Designing a minibinder for ribosomal protein uS10

Our target is small ribosomal subunit protein uS10 from Mycoplasmopsis pulmonis.

Here is the target sequence: MKKEKLAMKFKSFDHKLVDDAVKKVLILASKEKIDYSGPIPLPTKREIFTILRSVHVNKKSREQFERRTYKRFIVFNNPGPKFVEILKRTEMPAGVEVEFKVK

And here is the starting binder: DEEEEEIVEEFLERLEDYEEELEERLEGSKKDGGDEEYDEYYSYRLSTAKEMIKFIRDNAEFFTPEELREFYKSVFRKIYQ

Folding the sequences together gives this model.
């Protein structure tokens, strides 16, 4: 029979949060002896925002700021229903967005 | 679905061309007597490209066309920068 795969995509504005989330999940996968691929770093999204100001009162004030979205991607091979339930119950750090796909 | 598969295959072909170019650069350097820093850098990039190609080929069904286009832009901009 065909084996199932479970993909997890992680997104965050903070690279430490996303890496911590990935580490937590991989520790769980190791404890359950689940075969996995990755984690691979997907391209970081960069957004630049310019502050609209009529007067600058502080020379150290910033006129632009940048937001980066860090992404990680993991695929688990034939994880089984127990591991899937463990992942669903696992609490992710605040500020980390997780998406699951099953194929 | 069929459209996504065609986009994935086209993207993989471009990555394979990039991989081949890295191999040619590395072979050319070694034929010219080598340069440890240059050869180590390109060997690392080649290994990384092979790992990414395998990951995408094995898990193509989880990639959207937009994700592949972003990947392509990121990889190929490094080549031409």
């Amino acid at each position: 029979m065909k084996k199932e795969k479970l993909a997890m995509k992680f997104k965050s504005f903070d690279h430490k949060l996303v890496d911590d989330a990935v580490k937590k999940v991989l520790i769980l996968a190791s404890k359950e002896k689940i075969d996995y691929s990755g984690p691979i770093p997907l391209p970081t999204k960069r957004e630049i925002f310019t502050i609209l100001r009529s007067v600058h009162v502080n020379k150290k004030s910033r006129e632009q700021f940048e937001r980066r979205t860090y992404k990680r991607f993991i695929v688990f091979n034939n994880p089984g229903p127990k591991f899937v339930e463990i992942l669903k119950r696992t609490e992710m750090p605040a500020g980390v967005e997780v998406e699951f796909k099953v194929k | 679905d069929e459209e996504e598969e065609e986009i994935v295959e086209e993207f993989l072909e471009r990555l394979e061309d990039y991989e081949e170019e890295l191999e040619e650069r590395l072979e050319g350097s070694k034929k010219d007597g080598g340069d440890e820093e240059y050869d180590e850098y390109y060997s690392y990039r080649l290994s990384t490209a092979k790992e990414m190609i395998k990951f995408i080929r094995d898990n193509a069904e989880f990639f959207t066309p937009e994700e592949l286009r972003e990947f392509y832009k990121s990889v190929f901009r490094k080549i031409y920068q």

Every structure and binding outcome we discuss is a computed prediction, not a measurement.

We begin with glutamate in place of the binder's Phe55, in helix 2, and leucine in place of Phe71, in helix 3. The starting design has no reliable placement on the target, so neither has contacts we can name. This variant is predicted to bind worse. It cannot be placed reliably either, which leaves the result unexplained. The starting design remains our best so far, the incumbent.

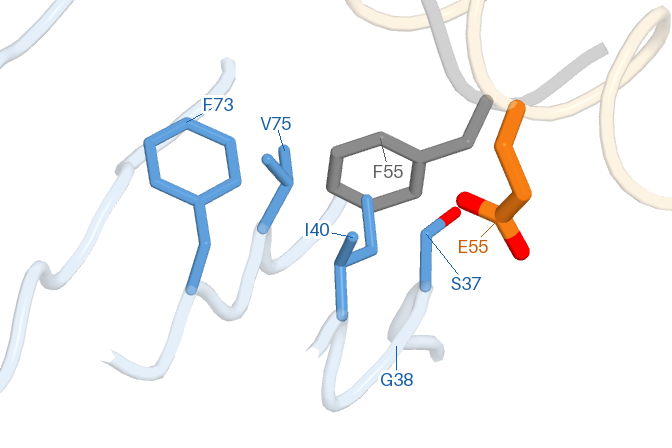
Glutamate in place of binder Phe55, with the old side chain gray, the new one orange, and target residues, including Ile40 and Phe73, blue. Here and below, any dashes link polar atoms that lie close in one sampled model; the text counts only contacts that most of the models share.

Now we try isoleucine in place of binder Phe55, with aspartate in place of Glu70 in helix 3. Predicted affinity is higher, and we keep both changes. A definite pose emerges: Ile55 rests against target Ser37 and Ile40, while Asp70 only grazes target Pro43. A compact hydrophobic side chain may suit that loop better than a ring, though we cannot separate the two changes.

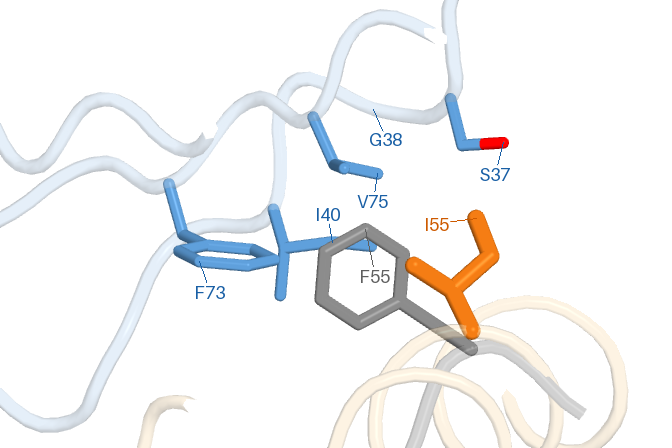
Isoleucine in place of binder Phe55, with target Ser37, Ile40 and Phe73.

Next comes valine in place of that Ile55, and aspartate in place of binder Glu61, a helix 2 residue lying against target Lys103. The modelled interaction gets weaker. Val55 meets target Ile40 and Phe73 but leaves Ser37, while Asp61 keeps its partner. Both side chains are a carbon shorter, so either may fit less snugly.

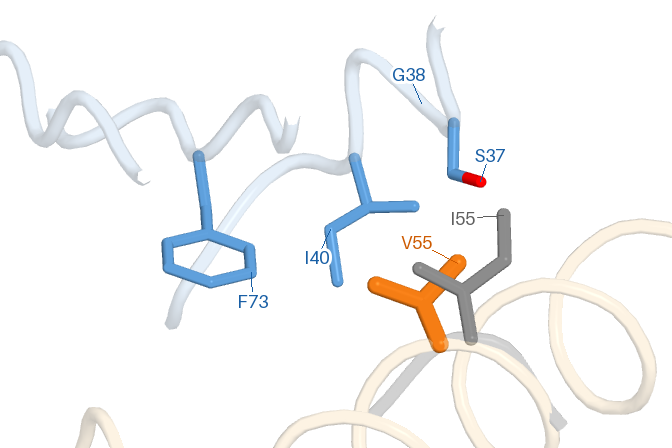
Valine in place of binder Ile55, with target Ser37, Ile40 and Phe73.

Staying in helix 2, we put arginine in place of Glu51, which has no lasting target contact, and aspartate in place of Met52, which touches target Ile40. The modelled interface improves, making this the incumbent. Arg51 hydrogen-bonds to the backbone of target Pro39, and Asp52 retains the old contact. Arginine's reach and hydrogen-bond donors offer a plausible explanation, although aspartate may contribute.

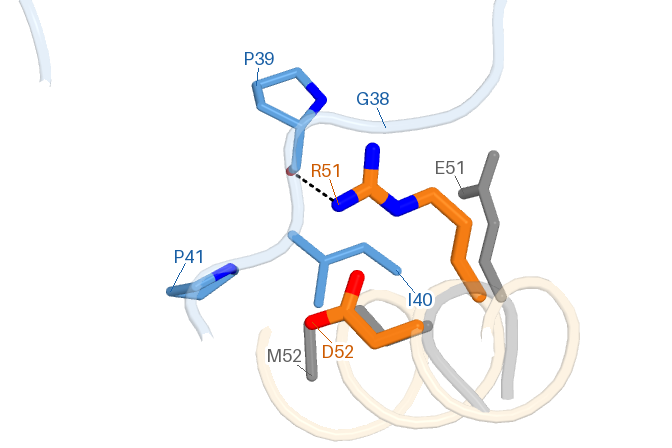
Arginine and aspartate in place of binder Glu51 and Met52, with target Pro39 and Ile40.

Further along that helix, Phe62 nestles among target Lys5, Ala7, Phe73, Lys101 and Lys103. We try histidine in its place, with methionine in place of Ser74, which touches target Pro43 from helix 3. Predicted affinity is much lower. Of those neighbours, His62 keeps only Ala7 and Lys101, and binder Asp58, Asn59 and Glu61 lose their bonds to target Lys5. Met74 adds target Leu42. The smaller, more polar histidine ring probably covers the target's strands less well.

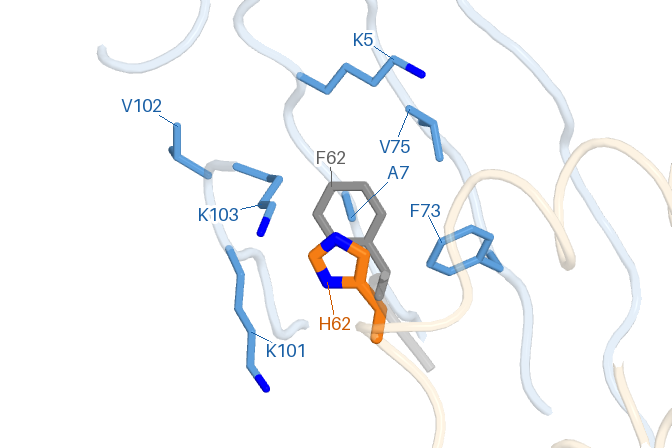
Histidine in place of binder Phe62, with target Lys5, Ala7, Phe73 and Lys101.

What about valine in place of Ser43, in helix 2, and serine in place of Thr64, in the following loop? Neither original residue consistently touches the target. The pair is expected to help, and both changes are carried forward. The new residues make no lasting contact either, so the contacts don't tell us why.

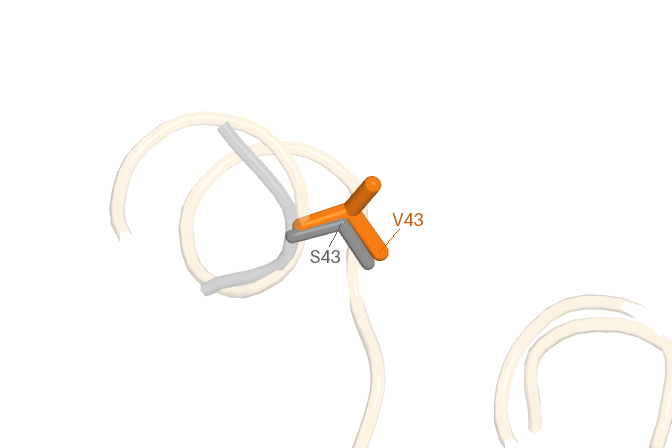
Valine in place of binder Ser43, with no target residue close enough to show.

We now put leucine in place of Phe62, the ring against the target's strands, and valine in place of Glu67, which forms a salt bridge from helix 3 to target Lys9. This variant is predicted to bind far worse, and no dependable pose remains. Leucine lacks the ring's flat face and valine cannot pair with a charge, so either loss could matter.

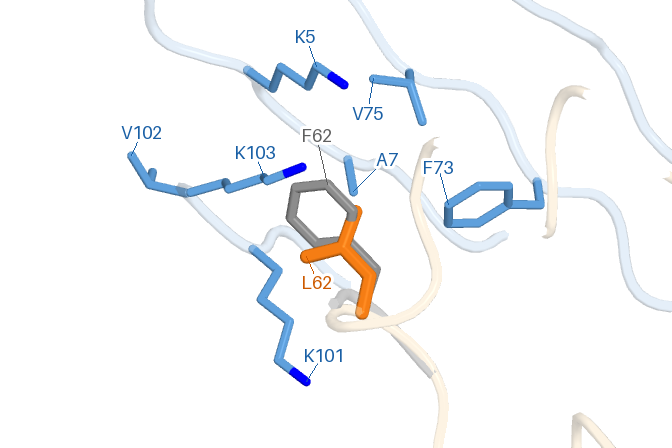
Leucine in place of binder Phe62, with target Ala7, Phe73 and Lys103.

Consider tryptophan in place of the same Phe62, with methionine in place of Asp70, which just brushes target Pro43. The modelled interface deteriorates sharply. Met70 settles against that proline, and Trp62 keeps most of the old ring's neighbours, but not target Lys5. Hydrogen bonds to target Lys5 and Pro39 also disappear. Perhaps the added bulk nudges helix 2 out of position.

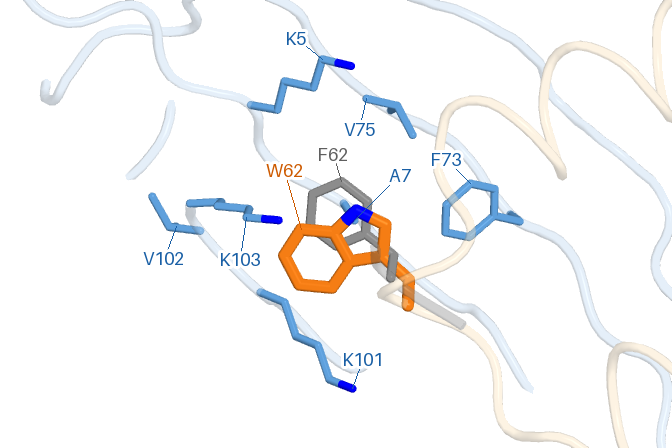
Tryptophan in place of binder Phe62, with target Lys5, Ala7 and Phe73.

In helix 3, we try tyrosine in place of both Asp70 and Ser74, the residues beside target Pro43. These changes are expected to hurt considerably. Tyr70 reaches target Leu42 and Pro43, and Tyr74 reaches target Pro41. Meanwhile, binder Asp52 and Ile56 leave target Ile40, and Arg51 loses its hydrogen bond. The large rings seem to gain their contacts at the expense of helix 2.

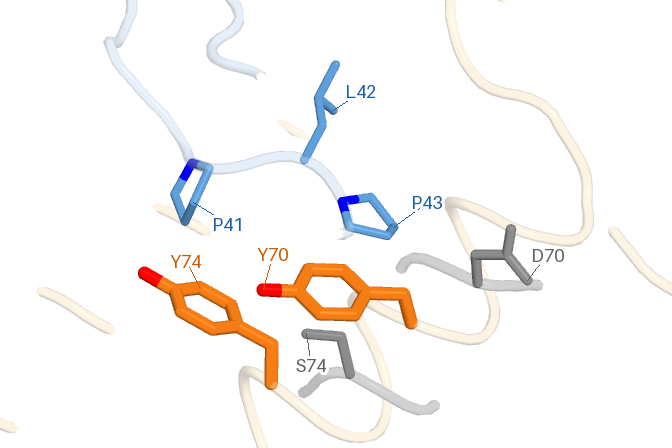
Tyrosines in place of binder Asp70 and Ser74, with target Pro41, Leu42 and Pro43.

Our next variant has methionine in place of Arg51, which bonds to target Pro39, and leucine in place of Glu61, which pairs with target Lys5 and touches Lys103. Predicted affinity is lower. Met51 finds no stable partner, and Leu61 keeps target Lys103 but loses the salt bridge. Hydrophobic side chains cannot supply those polar bonds, which probably explains the cost.

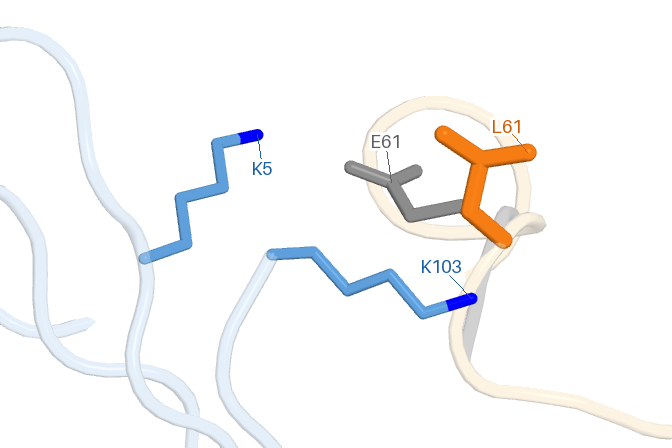
Leucine in place of binder Glu61, with target Lys5 and Lys103.

Binder Asn59, in helix 2, hydrogen-bonds to target Lys5 and touches Phe73 and Val75. We put glutamine in its place, and alanine in place of the broadly connected Phe62. The modelled interaction weakens. Gln59 keeps the hydrophobic neighbours and adds target Lys103 but loses the hydrogen bond, while Ala62 packs against only target Phe73. Nearby bonds rearrange, with Asp58 taking over the salt bridge to target Lys5, apparently without making up for the losses.

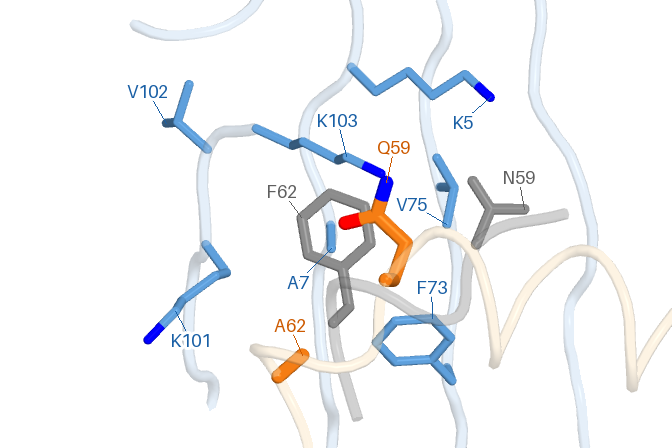
Glutamine and alanine in place of binder Asn59 and Phe62, with target Lys5, Phe73 and Val75.

Now we combine tryptophan in place of Phe62, on the target's strands, with valine in place of Glu67, the partner of target Lys9. Predicted affinity is far lower, and the binder has no trustworthy placement. Trp62 retained a pose earlier, when Glu67 was present, so suspicion falls on the missing salt bridge, although that variant also differed at position 70.

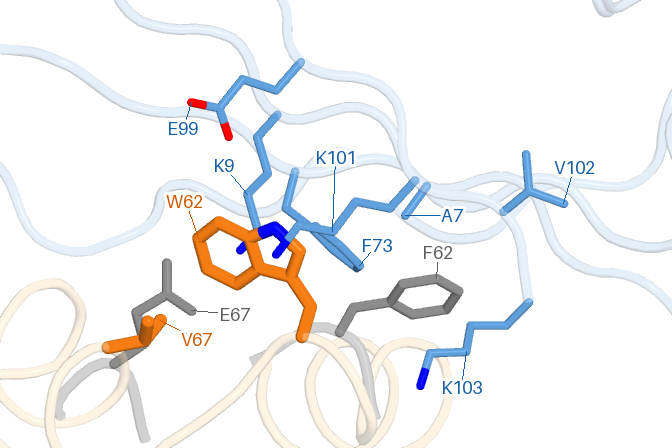
Tryptophan and valine in place of binder Phe62 and Glu67, overlaid on the incumbent's pose, with target Lys9 and Phe73.

In the binder's loop, Phe63 lies against target Lys9, Leu42 and Phe73. We try tyrosine in its place, with alanine in place of the salt-bridging Glu67. The modelled interaction gets much weaker, and again the pose is too uncertain to read. Tyrosine's hydroxyl may fit poorly, but removal of Glu67 is what this variant shares with the other recent ones that lose their pose.

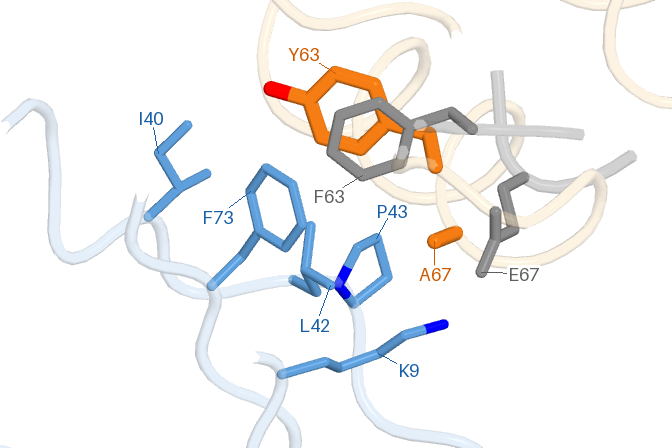
Tyrosine and alanine in place of binder Phe63 and Glu67, with target Lys9, Leu42 and Phe73.

Next we have glutamine in place of Glu61, which contacts target Lys5 and Lys103, and glutamate in place of Asp70, at the edge of target Pro43. Predicted affinity is essentially unchanged, so the incumbent stays. Gln61 loses the salt bridge but remains against target Lys103 and makes a backbone hydrogen bond to it, which may compensate. Glu70 still only skims the proline.

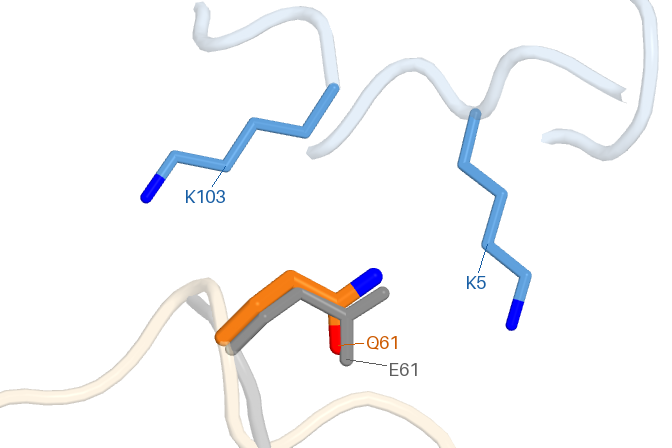
Glutamine in place of binder Glu61, with target Lys5 and Lys103.

Back in helix 2, we put valine in place of Arg51, the partner of target Pro39, and threonine in place of Ile56, which leans on target Ile40. The result is predicted to bind much worse. With no credible pose, we can only infer why: valine cannot make arginine's hydrogen bond, threonine offers less hydrophobic surface, and neither favors a helix.

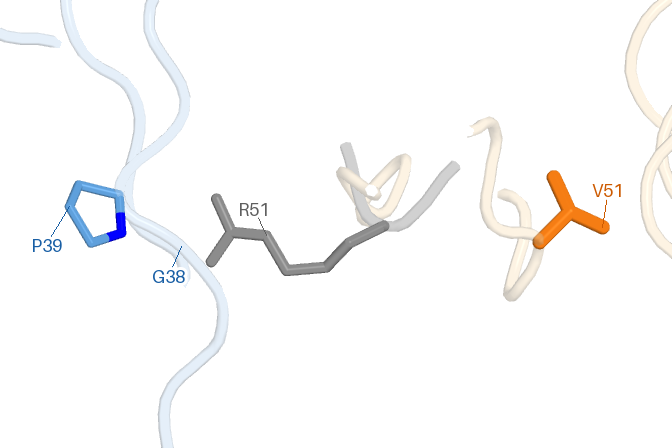
Valine in place of binder Arg51, overlaid on the incumbent's pose, with target Gly38 and Pro39.

Near the end of helix 3, we try arginine in place of Lys78 and threonine in place of Ile79. Neither position holds a persistent target contact. The modelled interaction gets stronger, and this becomes the incumbent. Arg78 only brushes target Pro41 and Thr79 stays clear, so the contacts explain little of the gain.

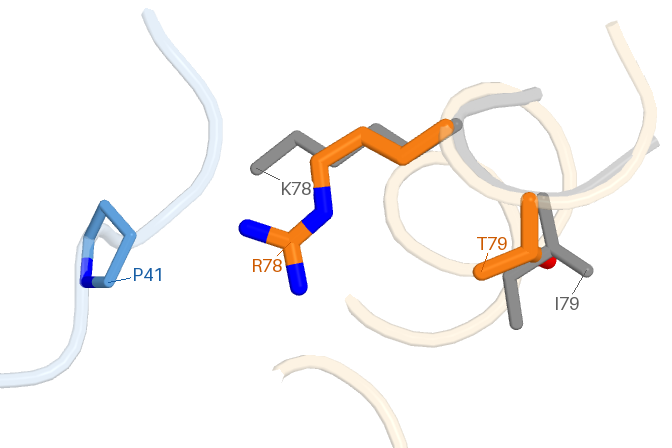
Arginine and threonine in place of binder Lys78 and Ile79, with target Pro41.

Suppose we put alanine in place of both Asp32, which sits in helix 1 without a regular target partner, and Ser74, which touches target Pro43. The modelled interface is about as good as before, and we keep the incumbent. Ala32 stays out of contact and Ala74 still meets the proline, suggesting that serine's hydroxyl is dispensable.

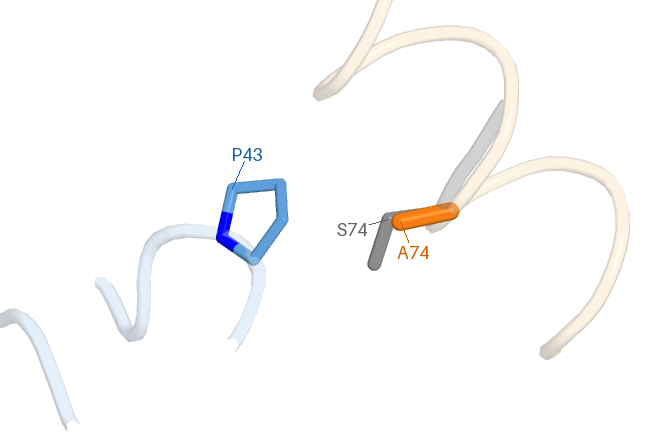
Alanine in place of binder Ser74, with target Pro43.

We turn to tryptophan in place of Asp52, beside target Ile40, and isoleucine in place of Phe63, against target Lys9, Leu42 and Phe73. Together they are expected to hurt badly. The pose shifts: Trp52 lands on target Leu42 and Pro43, Ile63 scarcely reaches target Lys9, and binder Ile55 and Ile56 lose contacts. New contacts form elsewhere, but adding one ring while removing another apparently favors a poorer fit.

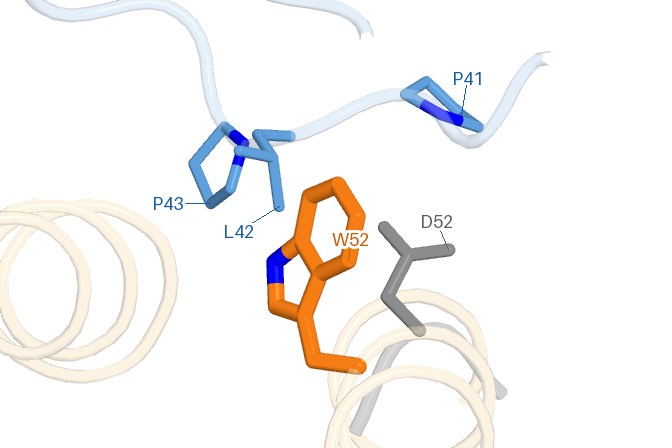
Tryptophan in place of binder Asp52, with the old binder overlaid on the new pose beside target Pro41, Leu42 and Pro43.

Take asparagine in place of that same Asp52, with glutamate in place of Phe62, the ring on the target's strands. The modelled interface deteriorates. Asn52 keeps target Ile40, while Glu62 touches target Ala7 and Phe73 and forms a salt bridge with Lys101. However, the surrounding bonds to target Lys5 vanish. The new charge pair seems not to replace what the ring supported.

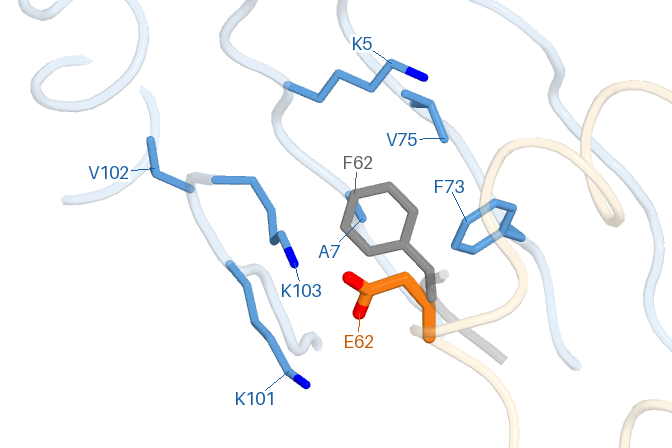
Glutamate in place of binder Phe62, with target Lys5, Ala7, Phe73 and Lys101.

The best design overall therefore carries Val43, Arg51, Asp52, Ile55, Ser64, Asp70, Arg78 and Thr79. It is predicted to bind far better than the start, with a confidently modelled interface.

Here is its sequence: DEEEEEIVEEFLERLEDYEEELEERLEGSKKDGGDEEYDEYYVYRLSTAKRDIKIIRDNAEFFSPEELRDFYKSVFRRTYQ

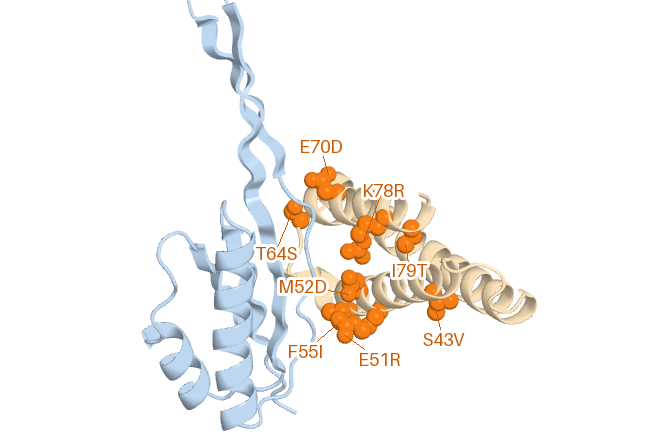
The final complex, with the target pale blue, the binder pale orange, and side chains that differ from the start as orange spheres.

So what does this target want? Changes came in pairs, so individual preferences are inferences. Against the target's strands, the predictions favor phenylalanines at binder positions 62 and 63, and Glu67 paired with target Lys9. Every variant replacing Phe62, whether with something smaller, larger or charged, has lower predicted affinity. Around it, binder Asp58, Asn59 and Glu61 supply polar bonds to target Lys5, though glutamine appears acceptable at 61.

Along the target's loop, the predictions favor binder isoleucines at 55 and 56 and a compact residue at 52, all against target Ile40. Arginine is favored at 51, although its hydrogen bond is not among the final design's contacts. Near target Pro43, they favor binder Phe71, a small residue at 74 and either acidic residue at 70. They argue against large rings at 52, 70 and 74, against removing the charge at 67, and against gaining new contacts at the cost of established ones.